# Designing a minibinder for a Kitasatospora anti-sigma factor antagonist

The target, an anti-sigma factor antagonist from Kitasatospora: MIVCTGELDVHTAPHLDRQLGWALAIRPAPAILLVDLQEVSFMDSTGLNSLLTARREADRHGVLLALAHPGPQVTRLLELTGTAALFPLSPRPPRPQHPD

The starting design, an 83-residue helical minibinder: HKKIPLDEEQRRVLMAIKNISKLLISNLKKVKKKAKEASDEEEKIQIALDFLNDGIQEAGVSKKDYKPIFENFAEIVFEAILN

Structure prediction before any mutation:
């Protein structure tokens, strides 16, 4: 599972790309690579390109790249670009943002 | 005749919108042609995303104005390229 925080943009995308690349190099390959977006407040075109590229590469290896808990802004970008259907959403409950 | 004065922030945002609109109009045919030549729908989307990012970056939008401008112009770009 890869956990992203803050903004996914030109400044943070290289780090995300390295994590995605490393996760997809693991053998035996996982059935699902989960990217947790619960703490992501903003994603731009560079961030979405990284996810699209990783999804394509995951598909080549028989790995399903799934998203967990995309926020409102991320969800809007996925819908606007017509890419929401490319990313299965995790049914996993969100991580708590504040203790009970 | 008098123009209504704008504060510096409003003027900066209007200039960025004007510059991005000019870049979009001047390059839209070229980008749509490139998108039609894409190997699949995902590459077409990535071409549109790159075009949007390049246009905003070229317009010199400040960090604090970037997010709302990106969100508004993403709608315009994707309507133009995907339709």
């Amino acid at each position: 599972m890869i956990v992203c925080t803050g903004e996914l943009d030109v400044h943070t995308a290289p780090h995300l790309d390295r994590q995605l690349g490393w996760a997809l190099a693991i053998r035996p390959a996982p059935a699902i690579l989960l990217v947790d977006l619960q703490e992501v407040s903003f994603m731009d075109s560079t961030g979405l390109n990284s996810l699209l590229t990783a999804r394509r590469e995951a598909d080549r290896h028989g790995v399903l790249l799934a998203l967990a808990h995309p926020g409102p802004q991320v969800t809007r970008l996925l819908e606007l670009t017509g890419t929401a259907a490319l990313f299965p959403l995790s049914p996993r409950p969100p991580r708590p943002q504040h203790p009970d | 005749h008098k123009k209504i004065p704008l504060d510096e922030e409003q003027r900066r945002v209007l200039m960025a919108i004007k510059n991005i609109s000019k870049l979009l109009i001047s390059n839209l045919k070229k980008v749509k042609k490139k998108a039609k030549e894409a190997s699949d729908e995902e590459e077409k989307i990535q071409i549109a995303l790159d075009f949007l990012n390049d246009g905003i970056q070229e317009a010199g939008v400040s960090k604090k104005d970037y997010k709302p401008i990106f969100e508004n112009f993403a709608e315009i770009v994707f309507e133009a390229i995907l339709n």

The site combines a target loop carrying Phe42 and Asp44, a helical stretch from Ser45 to Arg56, and a helical patch that includes Arg76, Leu77, Leu80 and Thr81. The binder meets it mainly with its second and third helices. All structures and outcomes here are computed predictions, and none has been measured.

Each trial mutates the baseline, the best design so far, and is compared with it.

## 1. What does L49K do in the second helix?

L49K is predicted to bind much worse. The binder's Leu49 rests against target Ser45, Leu48 and Asn49, and its backbone hydrogen-bonds to Ser45. With lysine, the complex cannot be modelled reliably. A likely reason is the cost of bringing a charge into a sheltered spot beside a leucine. The baseline keeps Leu49.

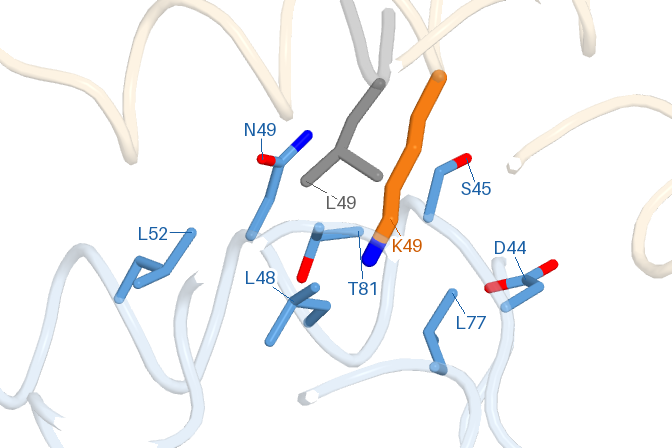
L49K laid onto the earlier design's pose near target Ser45, Leu48 and Asn49, with the old side chain gray, the new one orange and target residues blue. These views use one predicted model apiece and draw its polar contacts as dashes; the discussion ignores those that don't recur across predictions.

## 2. What happens with F70Y in the third helix?

F70Y is predicted to bind better. The binder's Phe70 lies against target Phe42, Asp44, Ser45 and Leu77. Tyrosine keeps these contacts and hydrogen-bonds to both the backbone and side chain of Ser45, so its hydroxyl appears to add polar anchoring without sacrificing the ring's fit.

Elsewhere, binder Glu71 reaches target Gln73 and binder Phe78 reaches target Leu77 and Leu80, while binder Gln46 lets go of target Leu52 and Thr53. F70Y enters the baseline.

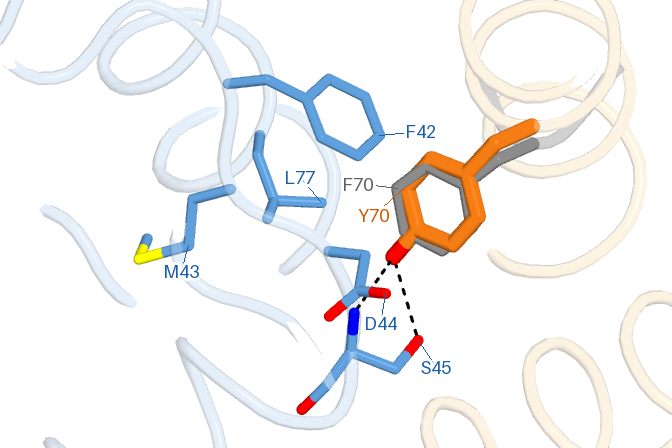
F70Y beside target Phe42, Asp44, Ser45 and Leu77.

## 3. How does L49N fare?

With L49N, the modelled interface deteriorates sharply. The binder's Leu49 contacts target Ser45 and Leu48, whereas the asparagine variant has no dependable placement. Asparagine is close to leucine in size but polar. Together with the lysine result, this suggests that the position needs nonpolar character, and that being uncharged is not enough. Leu49 stays.

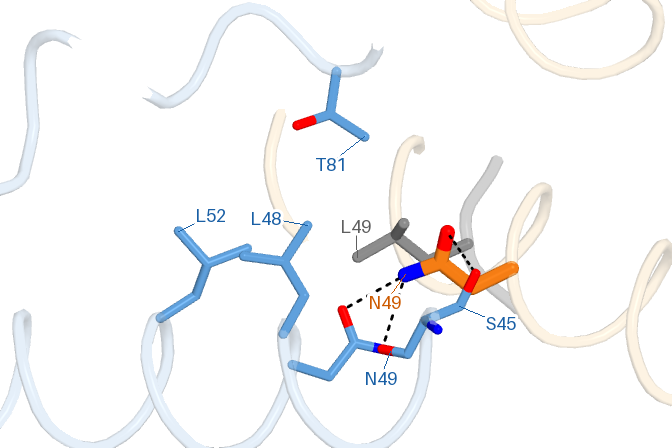
L49N near target Ser45, Leu48 and Asn49.

## 4. What is the effect of L52Y?

L52Y is inferior by the score. The binder's Leu52, in the second helix, only grazes target Ser45. The tyrosine variant docks differently, with its ring against target Ile32, outside the original site. The larger side chain may fit the old arrangement poorly, and its new contact belongs to another binding mode. The baseline is unchanged.

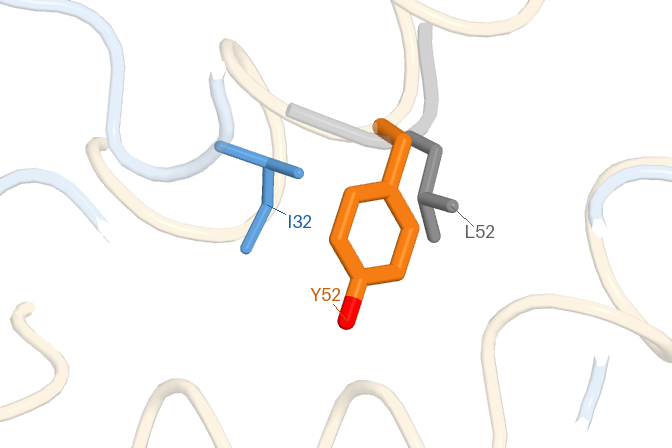
L52Y near target Ile32, with the old binder laid onto the new pose.

## 5. What does F78H do in the third helix?

F78H is computed to be strongly unfavorable. The binder's Phe78 covers target Leu77, Leu80 and Thr81, a largely nonpolar patch. With histidine, the prediction settles on no trustworthy complex. Its ring is smaller and more polar, and probably makes a poor partner for the leucines. Phe78 is retained.

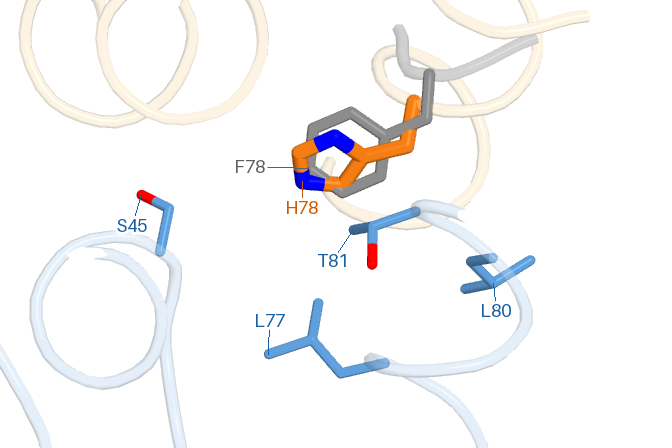
F78H beside target Leu77, Leu80 and Thr81.

## 6. How does Q46Y + D50N + F78Q fare?

Q46Y + D50N + F78Q is predicted to bind far worse. In the baseline, binder Gln46 brushes target Asn49, binder Asp50 hydrogen-bonds to that same residue, and binder Phe78 covers the leucine patch. The variant's placement is too uncertain to show what replaces these contacts. A polar glutamine at position 78 is a plausible culprit, given the histidine result, but the mutations cannot be separated. None is kept.

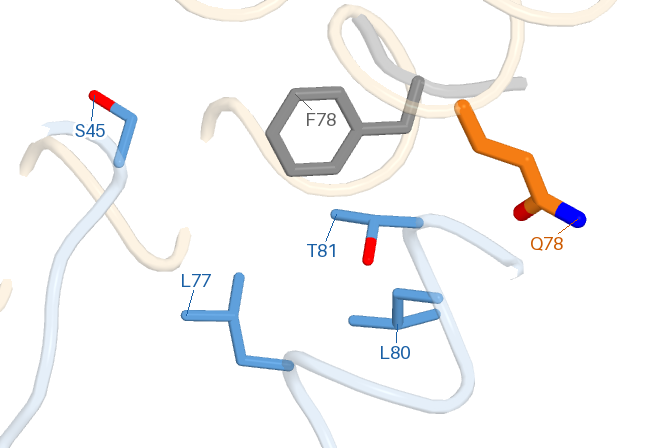
F78Q near target Leu77, Leu80 and Thr81.

## 7. What happens with Q46M?

Q46M is inferior by the score. The binder's Gln46, in the second helix, has only a marginal contact with target Asn49. Methionine is similar in length but lacks the amide, and the variant yields no reliable complex. So faint an original contact does little to explain the decline. The baseline stands.

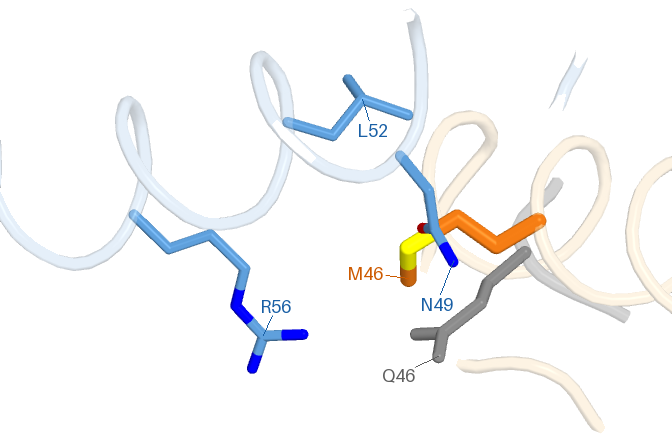
Q46M laid onto the earlier design's pose, near target Asn49, Leu52 and Arg56.

## 8. What is the effect of K63R?

K63R is predicted to bind much worse. The binder's Lys63, in the third helix, sits just within reach of target Glu7. Arginine preserves the positive charge, yet the model can no longer place the binder with confidence. The contacts do not account for so large a drop, and the mutation is set aside.

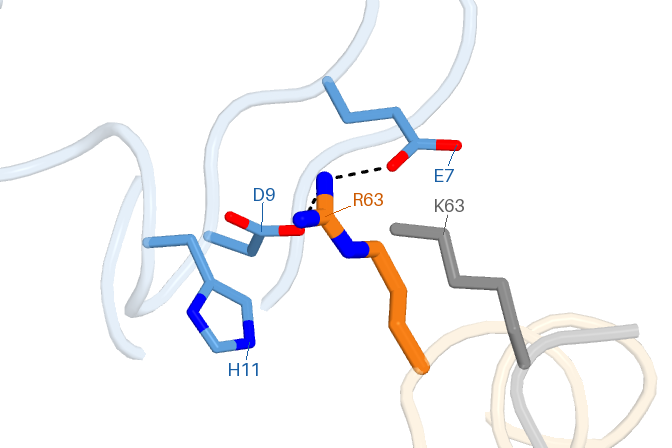
K63R near target Glu7, Asp9 and His11.

## 9. What does N53M do in the second helix?

With N53M, the modelled interface improves greatly. The binder's Asn53 hydrogen-bonds to target Thr46, and methionine gives up that bond to lie against target Ser45. A flexible nonpolar chain may fill this space better than a short amide, whose hydrogen bond must compete with water. That is an inference, since the visible change is modest for such a gain. N53M joins F70Y in the baseline.

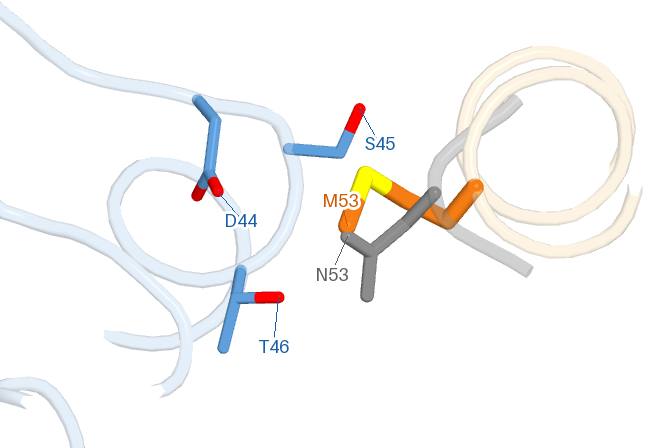
N53M beside target Asp44, Ser45 and Thr46.

## 10. How does E42R + I45W + K67H fare?

E42R + I45W + K67H is computed to be highly unfavorable. Binder Glu42 forms salt bridges with target Arg55 and Arg56, and binder Ile45 touches target Thr83. Binder Lys67 pairs with target Glu7 and lies along target Phe42.

No credible docking emerges for the variant. Arginine would face like charges, tryptophan may crowd its surroundings, and histidine is shorter than lysine and mostly neutral. Any of these could contribute, and all are discarded.

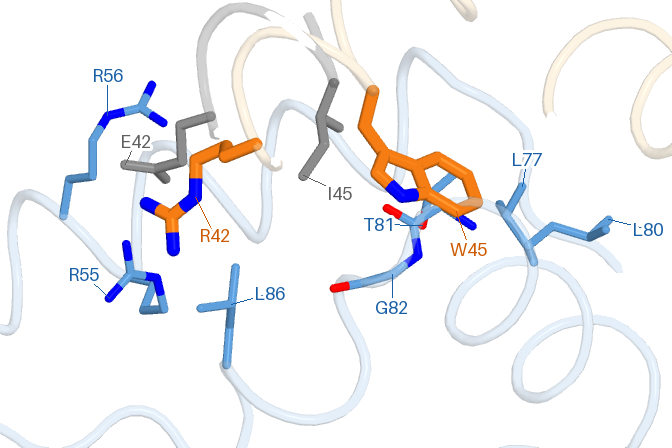
E42R + I45W laid onto the earlier design's pose, near target Arg55, Arg56, Leu80 and Thr81.

## 11. What happens with Q46M + K63R + E71N?

Q46M + K63R + E71N is superior by the score. Binder Met46 rests against target Asn49, where glutamine made a hydrogen bond. Binder Arg63 reaches target His11, where lysine had no stable partner. Binder Asn71, in the third helix, keeps glutamate's contacts with target Phe42 and Gln73 and adds a hydrogen bond to Gln73. Binder Met53 also gains contact with target Asp44, and binder Glu75 fits more closely against target Arg76.

Q46M and K63R each scored worse alone, but on a baseline without Met53. The gain could therefore come from E71N, from the changed background or from the combination. All three mutations are carried forward.

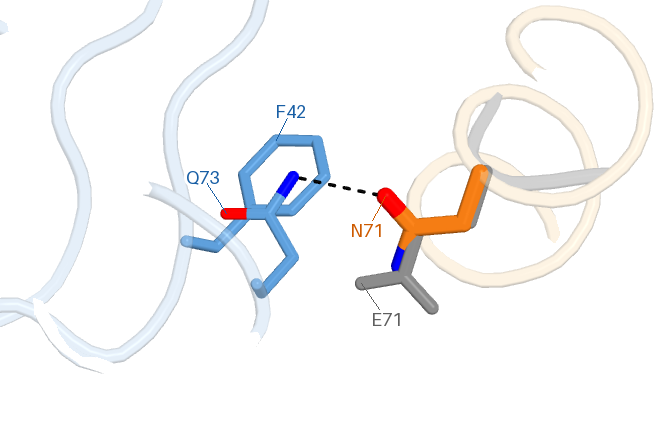
E71N beside target Phe42 and Gln73.

## 12. What is the effect of Y70H?

Y70H is predicted to bind far worse. Like tyrosine, binder His70 hydrogen-bonds to target Ser45 and touches Phe42 and Asp44, but it no longer nestles against Ser45 or Leu77. Binder Leu49 loses its backbone bond to Ser45, and binder Arg63 and Asn71 lose target His11 and Phe42, respectively. A new contact between binder Ala74 and target Leu80 does not compensate. Hydrogen bonding seems insufficient here without the larger ring's fit, so Tyr70 stays.

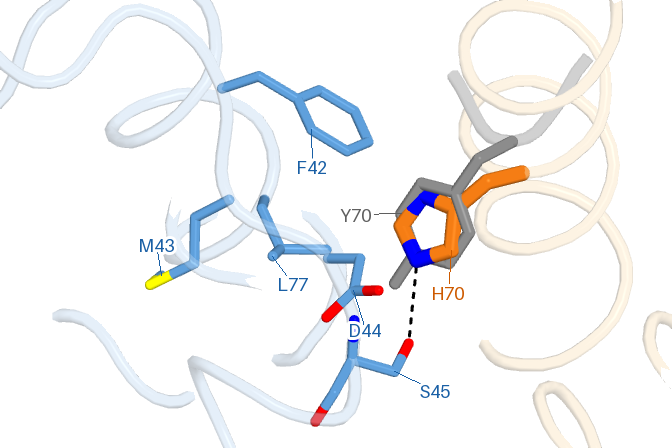
Y70H among target Phe42, Asp44, Ser45 and Leu77.

## 13. How does V31E + L49N + I81L fare?

With V31E + L49N + I81L, the modelled interface deteriorates markedly. The binder's new Asn49 touches and hydrogen-bonds to target Ser45 and Asn49, but gives up leucine's contact with target Leu48. Binder Asn71 also parts from target Phe42. Binder positions 31 and 81, in the first and third helices, have no lasting target contact before or after, though they could affect the binder's own fold. Blame cannot be assigned to a single mutation, and the baseline holds.

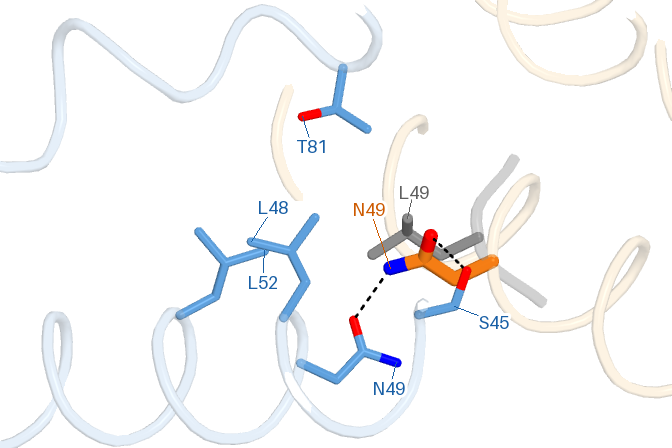
L49N, as modelled with V31E + I81L, near target Ser45, Leu48 and Asn49.

## 14. What does L49N do alone on this baseline?

L49N is predicted to bind worse, though the drop is smaller than in trial 3. The binder's asparagine again hydrogen-bonds to target Ser45 and Asn49 and loses Leu48. Binder Ile45 gains target Thr81, while binder Asn71 loses target Phe42 and binder Glu75 sits less snugly against target Arg76. The new polar bonds apparently do not repay the lost leucine-to-leucine contact. Leu49 remains.

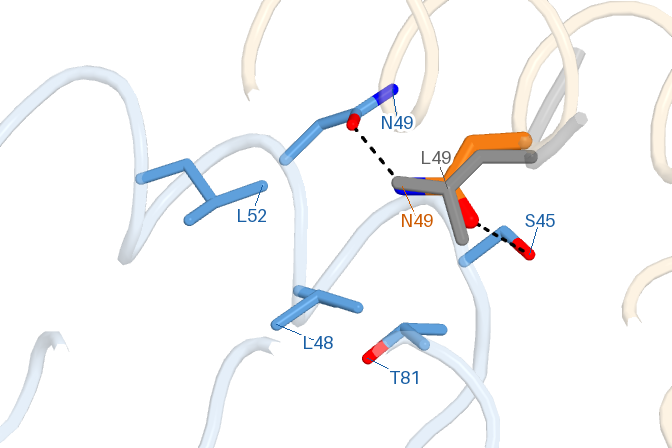
L49N beside target Ser45, Leu48 and Asn49.

## 15. What happens with E37A + A74V + F78H?

E37A + A74V + F78H is far inferior by the score, and its position on the target is unresolved. Binder Glu37, in the first helix, has no regular target partner, and binder Ala74 only skims target Leu80. Binder Phe78 covers target Leu77, Leu80 and Thr81. Histidine at 78 has already scored poorly alone and may be sufficient explanation, although valine could add crowding. None is adopted.

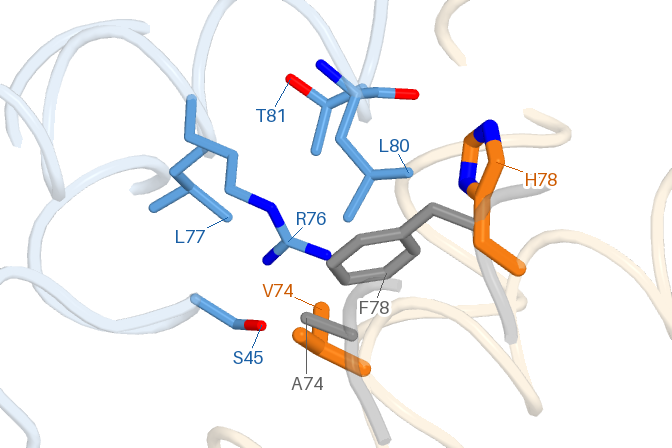
A74V + F78H near target Arg76, Leu77, Leu80 and Thr81.

## 16. What is the effect of S26K?

S26K leaves predicted binding about the same. Binder position 26, in the first helix, makes no sustained target contact as serine or lysine, which probably explains why the added charge is tolerated. Binder Lys67 lies less closely against target Glu7, with no evident cost. The baseline keeps Ser26.

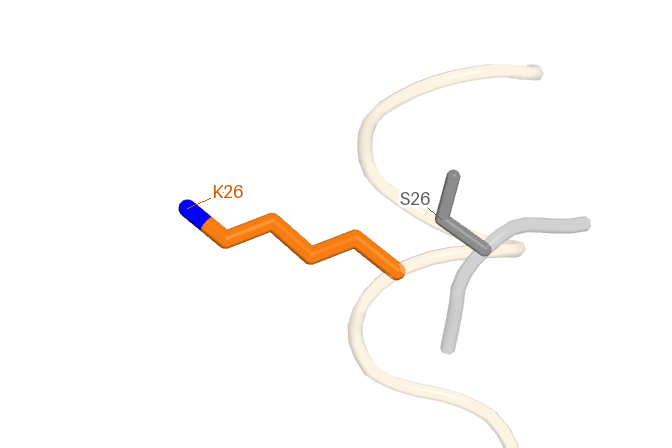
S26K, with no target residue close enough to be drawn.

## 17. What does F78H do alone on this baseline?

F78H is again computed to be strongly unfavorable. This time the contacts can be read: binder His78 still touches target Leu80 and Thr81 but loses Leu77. As with Y70H, a smaller, more polar ring drops its contact with Leu77 and scores far worse, which suggests that covering this target leucine matters. Phe78 stays.

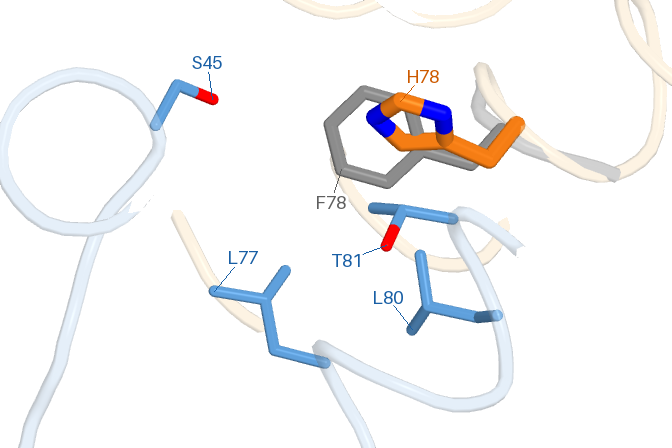
F78H near target Leu77, Leu80 and Thr81.

## 18. How does L49N + I69V + I81L fare?

L49N + I69V + I81L is predicted to bind much worse. Binder Asn49 once more trades target Leu48 for hydrogen bonds to target Ser45 and Asn49. Binder positions 69 and 81 stay clear of the target, yet their helix appears to loosen: Asn71, Glu75 and Phe78 lose close contact with target Gln73, Arg76 and Leu77, respectively. Binder Ile45 and Met53 gain target Thr81 and Val10, respectively.

The drop exceeds that of L49N alone, so the other mutations may disturb the helix's seating. I81L also appears in trial 13 but is not isolated in either. The baseline is unchanged.

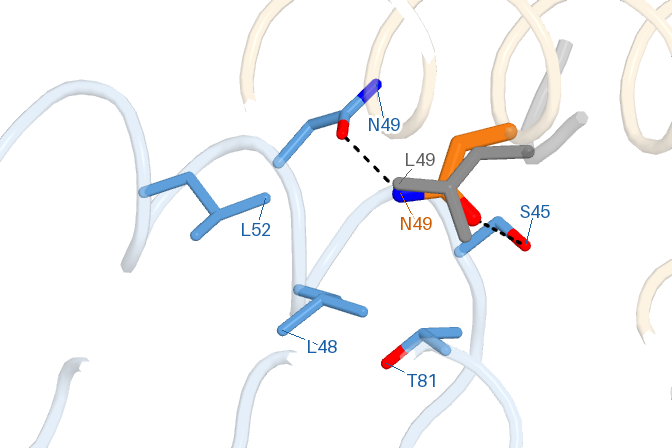
L49N, as modelled with I69V + I81L, near target Ser45, Leu48 and Asn49.

## 19. What happens with Q57M?

Q57M is computed to be roughly neutral. Neither glutamine nor methionine at this position in the binder's second helix engages the target consistently. Binder Arg63 loses target His11 without a clear penalty, hinting that this contact is dispensable. Methionine seems to offer little when it has no surface to rest on, and Gln57 is kept.

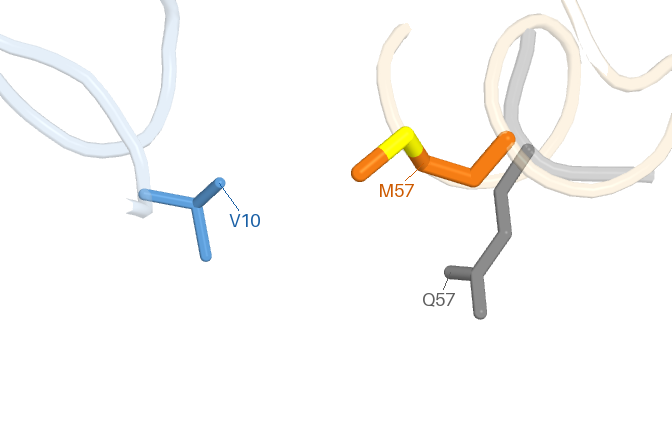
Q57M near target Val10.

## The final design

The best design is the baseline set in trial 11. It carries Q46M + N53M + K63R + F70Y + E71N, has a confidently modelled interface and is predicted to bind far better than the starting design.

Its sequence: HKKIPLDEEQRRVLMAIKNISKLLISNLKKVKKKAKEASDEEEKIMIALDFLMDGIQEAGVSRKDYKPIYNNFAEIVFEAILN

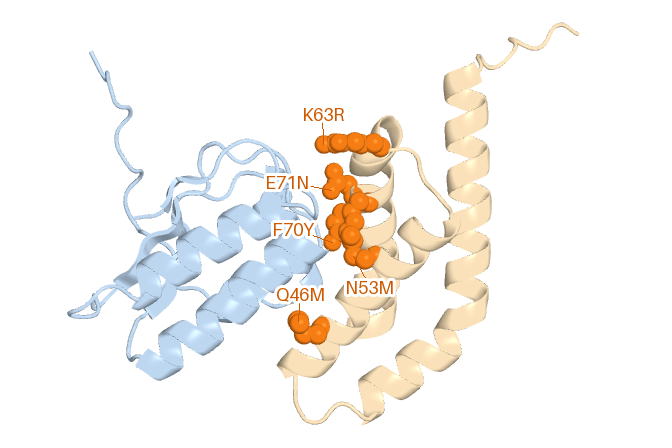
The whole final complex, with the target pale blue, the binder pale orange and the side chains that differ from the start as orange spheres.

## What this target wants from a binder

The predictions favor nonpolar and aromatic side chains around target Ser45 and the nearby leucines. Binder position 49 does best with leucine against target Leu48, and position 78 with phenylalanine across target Leu77, Leu80 and Thr81. Position 70 favors tyrosine, which both covers target Phe42 and Leu77 and hydrogen-bonds to Ser45. Methionine at 53, against target Asp44 and Ser45, gives the largest predicted gain.

Polar contacts surround this core. Binder Glu42, Lys67 and Glu75 pair with target Arg55, Glu7 and Arg76, respectively, and binder Tyr66 hydrogen-bonds to target Asp44, although none is tested alone. Binder Met46, Arg63 and Asn71 are favored only as a group, with Met53 present.

The predictions disfavor lysine or asparagine at binder position 49, histidine at 70 or 78, and tyrosine at 52, and they are indifferent to the changes tried at 26 and 57. Above all, they favor hydrogen bonds that add to a close nonpolar fit over those that replace it.